The target is a DUF493 domain-containing protein from Cytophagales, possibly a single domain of a longer chain. Its binding site is a lysine-rich surface made of β-strands, neighbouring loops and both ends of the chain.

Target sequence: MQKFTSENFKEKLENTLNFPALYMFKFIVEDEKQDEVKKLFPGHDVKTKASSKGKYVSITAQVMMPSSDAIINTYLEAAKIEGIIAL

Starting binder, a 90-residue minibinder: GEEEEAIEDAKDLMEAIIEDSKDQLRESTDKEDLLNKFQSFMESLQQAFEYLAEKFQKEISPPKIKKFKNFKLPELYALLIQLLIERRKQ

All structures and outcomes here are computed predictions, and none has been measured. At the start, the binder's first helix lays Leu13 and Ile17 on a patch formed by target Ile28, Tyr56 and Ile85, while its acidic residues pair with target Lys49, Lys53 and Lys55. The second helix reaches target Lys3, Glu30 and the C-terminal loop. Each design is made from the running best and compared with it, and mutations always refer to the binder.

With Ala16Leu, the binder likely ranks above the starting design. Alanine, on the first helix, only grazes target Ile28 and Ser51. Leucine packs against both and extends to target Lys49, Tyr56, Val57 and Ser58, apparently filling space over the strands. Nearby, binder Asp20 gains a salt bridge to target Lys49. Leu16 is carried forward.

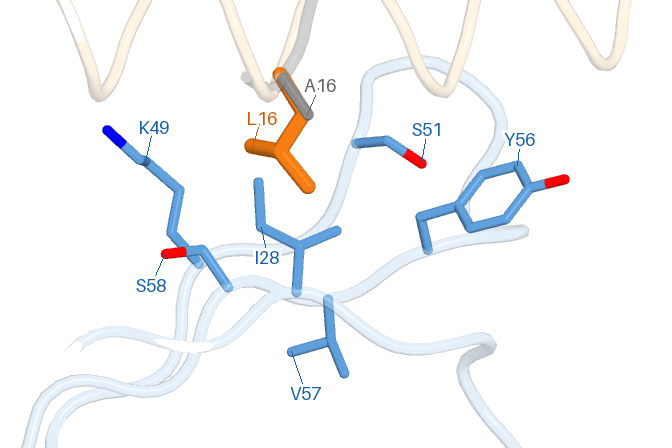
Ala16Leu, with the old side chain in gray, the new one in orange and target residues, including Ile28, Ser51 and Tyr56, in blue. Dashes in these pictures mark polar contacts in a single prediction; the text goes by what most predictions agree on, which may be fewer bonds.

In the presence of Leu16Val, predicted binding appears diminished. Valine still meets target Ile28, Ser51 and Ser58 but loses Lys49, Tyr56 and Val57. The shorter side chain probably gives up packing and offers nothing in exchange.

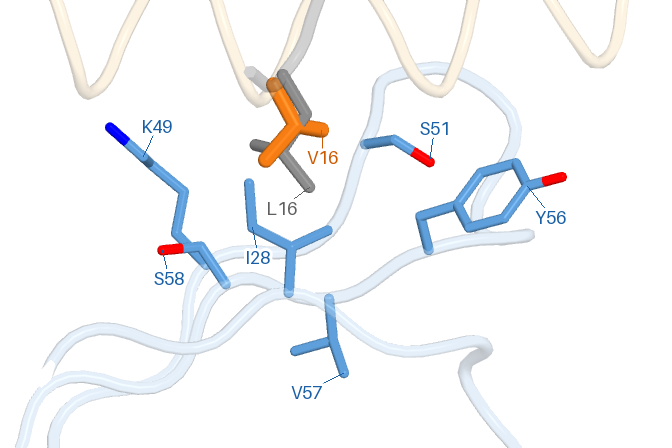
Leu16Val beside target Ile28, Lys49, Ser51 and Tyr56 through Ser58.

Checked in silico, Leu16Trp looks like a large downgrade. Where leucine sits against the target's strands, the tryptophan design cannot be placed reliably, so it has no contacts to interpret. The indole ring may simply be too big for the space.

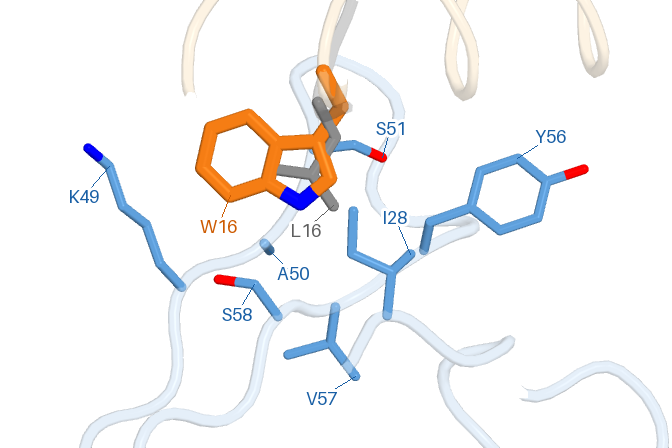
Leu16Trp with target Ile28, Lys49 through Ser51 and Tyr56 through Ser58.

Swapping in Leu16Gln and Tyr51Leu is expected to leave a weaker binder. Glutamine hydrogen bonds to the backbone of target Lys49 and Ser51 but no longer packs against Tyr56 or Val57. On the second helix, Leu51 touches target Gly83 and Ile85 and lacks the hydroxyl that tyrosine offers to target Glu30. Either loss could matter, and this design does not separate them.

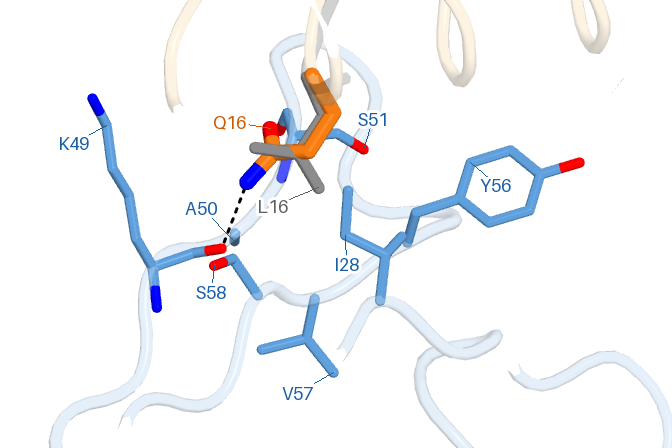
Leu16Gln among target residues including Ile28, Lys49, Ser51 and Ser58.

With Glu27Ile, the binder likely ranks below the running best. Glutamate makes only glancing contact with target Met24, and isoleucine finds no lasting partner. The contacts do not explain the drop, though removing a negative charge may be unhelpful against a site with so many lysines.

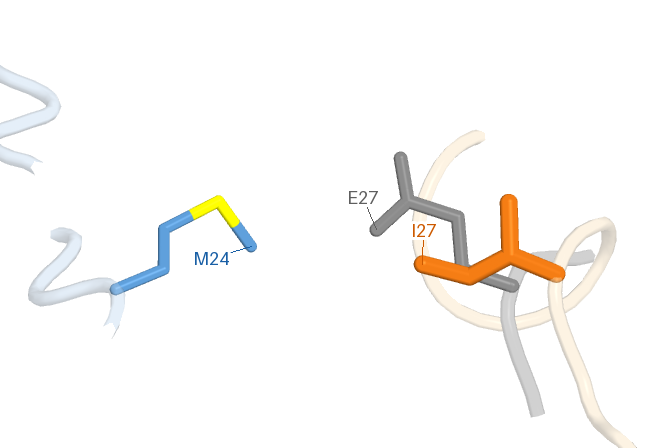
Glu27Ile and target Met24.

Modelled binding appears reduced in the presence of Leu16Tyr. Tyrosine reaches target Ala50 and hydrogen bonds to Ser58, but gives up leucine's contacts with target Tyr56 and Val57. Binder Asp9 also loses target Tyr56, and binder Ile17 loses target Ile28. Despite new polar contacts elsewhere, the ring seems to disturb how the first helix sits.

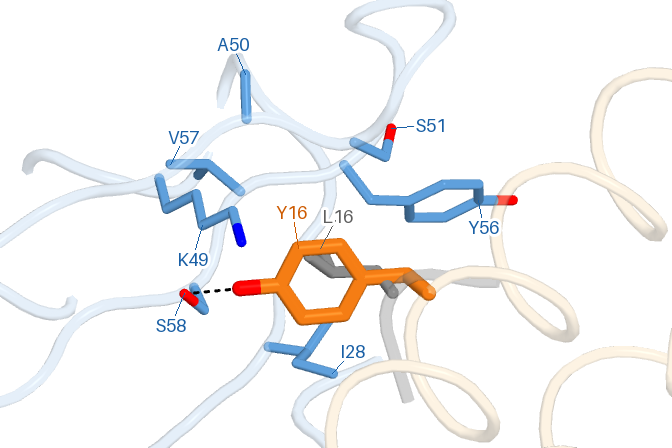
Leu16Tyr near target Ile28, Ala50, Tyr56 and Ser58.

In silico, the pair Asn36Tyr and Ala48Tyr looks like a downgrade. Both original residues, on the second helix, scarcely reach the target. Tyr36 now rests against target Lys3, Phe9 and Lys12, and Tyr48 against target Gly83 and Ile85, but binder Asp9 and Lys55 lose their hydrogen bonds to target Tyr56. The added bulk may unsettle existing contacts, although neither mutation can be blamed alone.

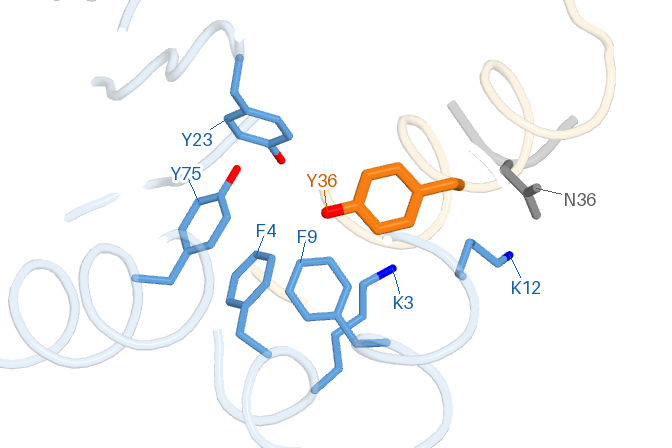
Asn36Tyr with target Lys3, Phe4, Phe9, Lys12, Tyr23 and Tyr75.

Introducing Leu16His is predicted to weaken binding. Histidine hydrogen bonds to the backbone of target Lys49 and Ser58 but, like tyrosine, misses target Tyr56 and Val57. Binder Asp20 trades its salt bridge with target Lys49 for one with Lys26, and binder Asp9 loses its bridge to target Lys55. The new hydrogen bonds apparently do not repay these losses.

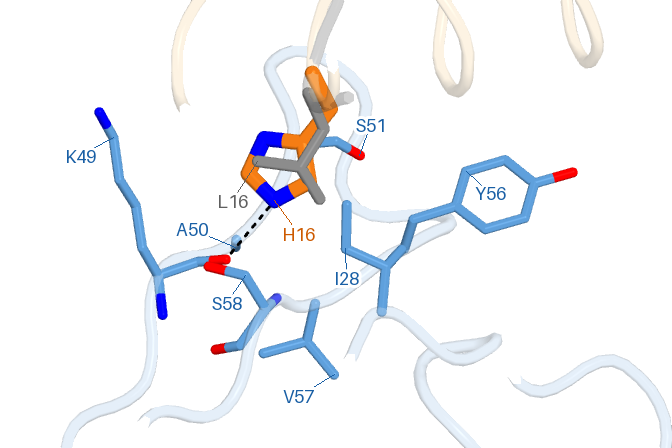
Leu16His alongside target Ile28, Lys49, Ser51 and Ser58.

With Ser44Ala, the design probably ranks above the running best. Serine, on the second helix, hydrogen bonds to the backbone of target Ala86, whereas alanine packs against target Leu87. A methyl group plausibly suits this nonpolar neighbour better than a hydroxyl that must shed water, and alanine also favors a helix. Ala44 joins Leu16 in the running best.

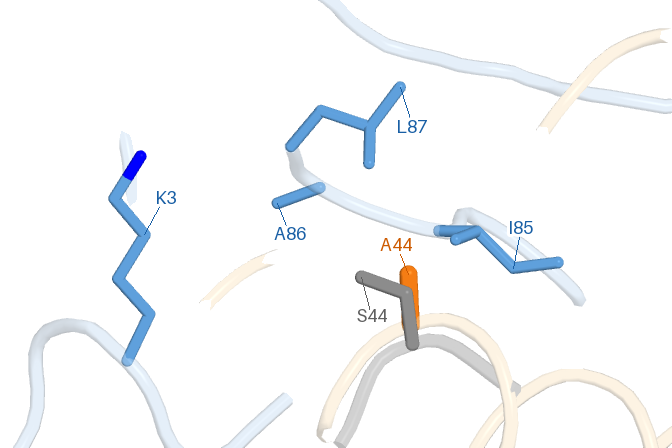
Ser44Ala beside target Lys3, Ile85, Ala86 and Leu87.

In the presence of Glu19Ile, computed binding appears unaffected. Both side chains only brush target Lys49 in this comparison, so there seems to be little to lose or gain by the exchange. Glu19 stays.

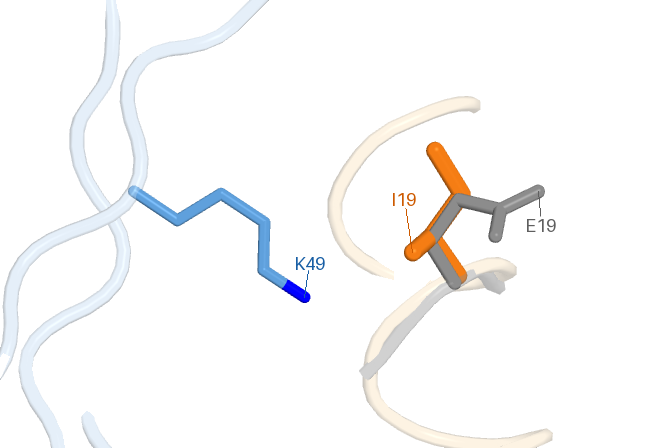
Glu19Ile and target Lys49.

Checked computationally, Glu43Gln looks like a wash. Glutamine lies against target Lys3, which glutamate hardly touches in the running best. Meanwhile, binder Gln24 loses contact with target Leu87 and binder Gln47 with target Met1. These small changes may cancel, and the mutation is not kept.

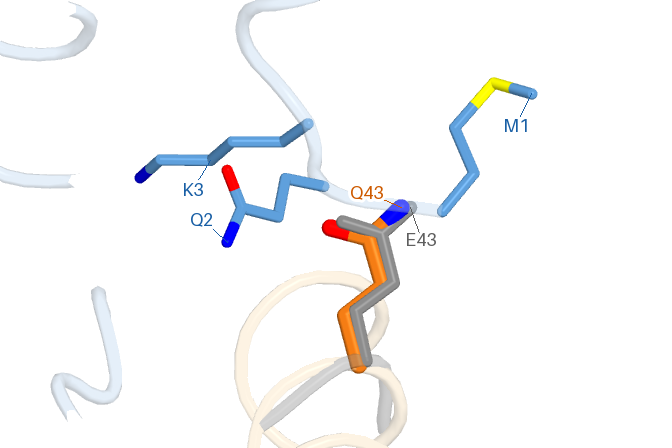
Glu43Gln near target Met1, Gln2 and Lys3.

Swapping in Leu16Glu is expected to leave an about equally good binder. Glutamate packs only against target Ile28 and Ser51, so packing alone cannot account for the results at this position. Attraction to nearby target lysines might compensate, although Glu16 shows no salt bridge. Binder Asn36 and Glu43 also gain contacts with target Lys3. The running best retains Leu16.

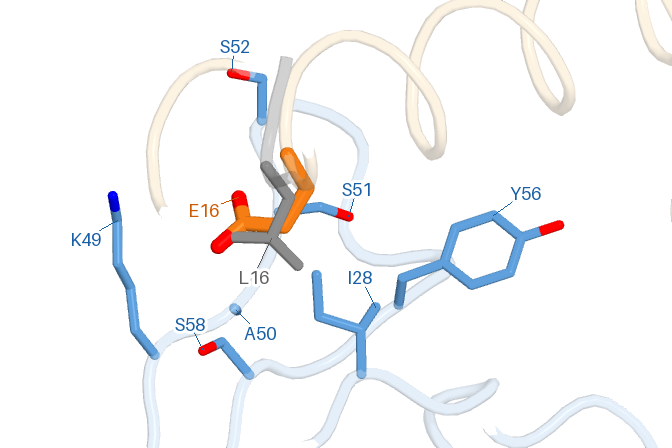
Leu16Glu with target Ile28, Lys49 through Ser52, Tyr56 and Ser58.

With Asp9Glu and Asn36Asp, the binder likely outranks the running best. Glu9 keeps the hydrogen bond to target Tyr56, but packs against target Lys55 in place of a salt bridge and comes near the like charge of target Glu30. Asp36 turns a hydrogen bond with target Lys12 into a salt bridge. That charge pair is a plausible source of the gain, but neither mutation is tested alone. Both are carried forward.

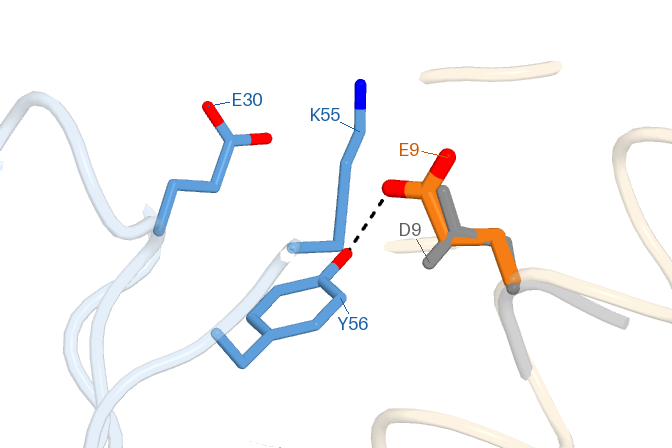
Asp9Glu beside target Glu30, Lys55 and Tyr56.

With Glu9Ile and Gln24Glu present, predicted binding appears diminished. Isoleucine preserves the packing against target Lys55 and Tyr56 but cannot hydrogen bond to the tyrosine's hydroxyl. Glu24 rests against target Lys26 as glutamine does, without forming a salt bridge. Losing the polar group at binder position 9 may be the cost, though the two effects cannot be told apart.

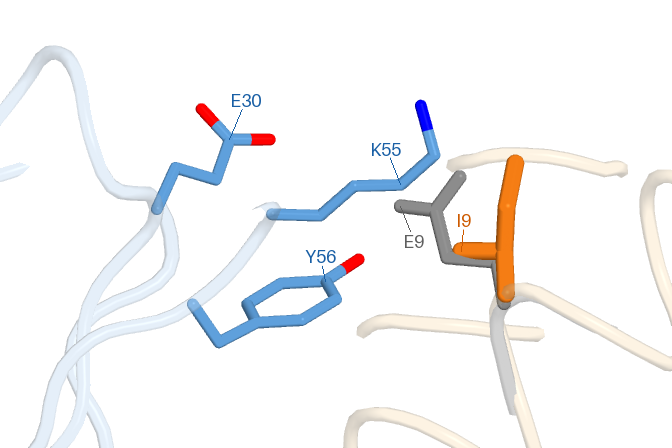
Glu9Ile with target Glu30, Lys55 and Tyr56.

Assessed in silico, Ser40Trp looks like an even trade. Serine hydrogen bonds to target Lys3, while tryptophan spreads across target Lys3, Phe9, Tyr75, Ala86 and Leu87. There appears to be room for a large ring here, but the contacts do not explain why the extra packing brings no benefit. Ser40 stays.

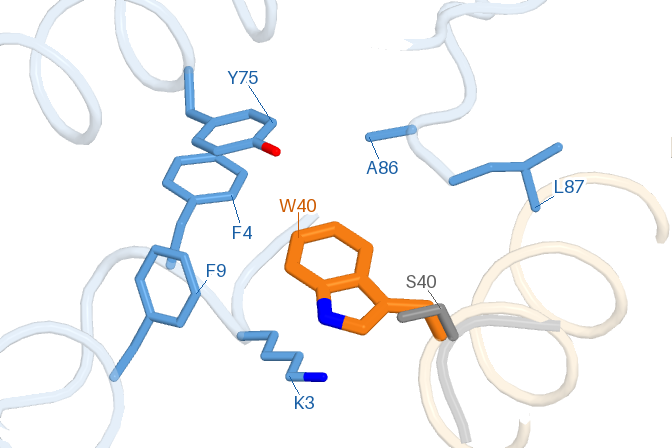
Ser40Trp among target Lys3, Phe4, Phe9, Tyr75, Ala86 and Leu87.

Substituting Leu16Asn is predicted to give a weaker binder. Asparagine retains only target Ile28 and Ser51, and binder Asp20 loses its salt bridge to target Lys49. Glutamate has the same reduced packing without a penalty, which suggests that its charge or greater length supplies something the short, neutral amide cannot.

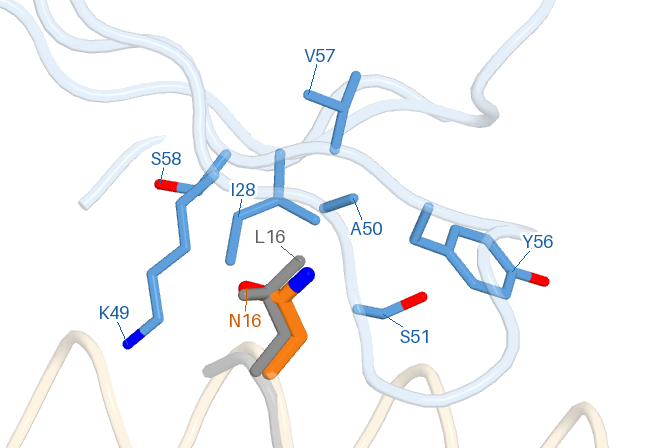
Leu16Asn near target Ile28, Lys49, Ser51 and Tyr56.

With Phe41Tyr, the binder likely ranks above the running best. Either ring, on the second helix, only skims target Leu87. Elsewhere, binder Gln47 gains a hydrogen bond to the backbone of target Met1, and binder Lys55 no longer lies close to the like charge of target Lys55. Direct contacts do not explain the gain, which may come from a small shift of the helix. Tyr41 is kept.

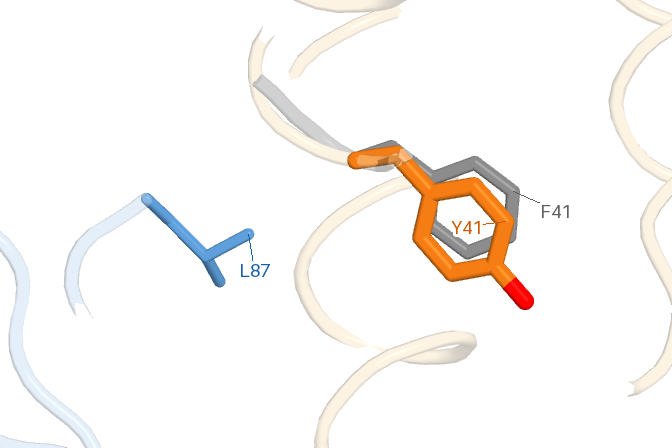
Phe41Tyr and target Leu87.

The best design overall carries Asp9Glu, Ala16Leu, Asn36Asp, Phe41Tyr and Ser44Ala. It ranks far above the start, and its interface is predicted with confidence.

Final sequence: GEEEEAIEEAKDLMELIIEDSKDQLRESTDKEDLLDKFQSYMEALQQAFEYLAEKFQKEISPPKIKKFKNFKLPELYALLIQLLIERRKQ

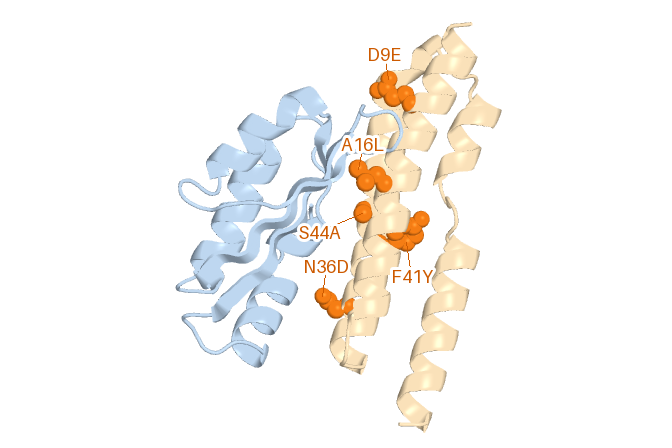
The final complex, with the target in pale blue, the binder in pale orange and the side chains that differ from the start as orange spheres.

The predictions favor a first helix with a nonpolar centre and acidic flanks. Binder Leu13, Leu16 and Ile17 cover the patch around target Ile28, Tyr56 and Ile85. Leucine is the preferred fit at position 16, and only glutamate matches it among the residues tried. To one side, binder Glu9 hydrogen bonds to target Tyr56, and binder Asp12 holds the target loop from Ser51 to Lys55. To the other, binder Glu19, Asp20 and Asp23 pair with target Lys49, although Glu19 appears replaceable.

On the second helix, the predictions favor a small nonpolar residue at position 44 against target Leu87, tyrosine at 41 and, at least together with Glu9, aspartate at 36 facing target Lys3 and Lys12. Binder Tyr51 and Lys55 supply a hydroxyl and a positive charge to target Glu30, though neither is tested alone.

The predictions argue against aromatic rings or short, neutral side chains at binder position 16, and against isoleucine in place of Glu27. Paired mutations that put tyrosines at 36 and 48, or remove the polar group at 9 or 51, also fare worse. A larger contact surface is not enough by itself to improve predicted binding, so added bulk is best avoided where it disturbs the contacts around target Tyr56.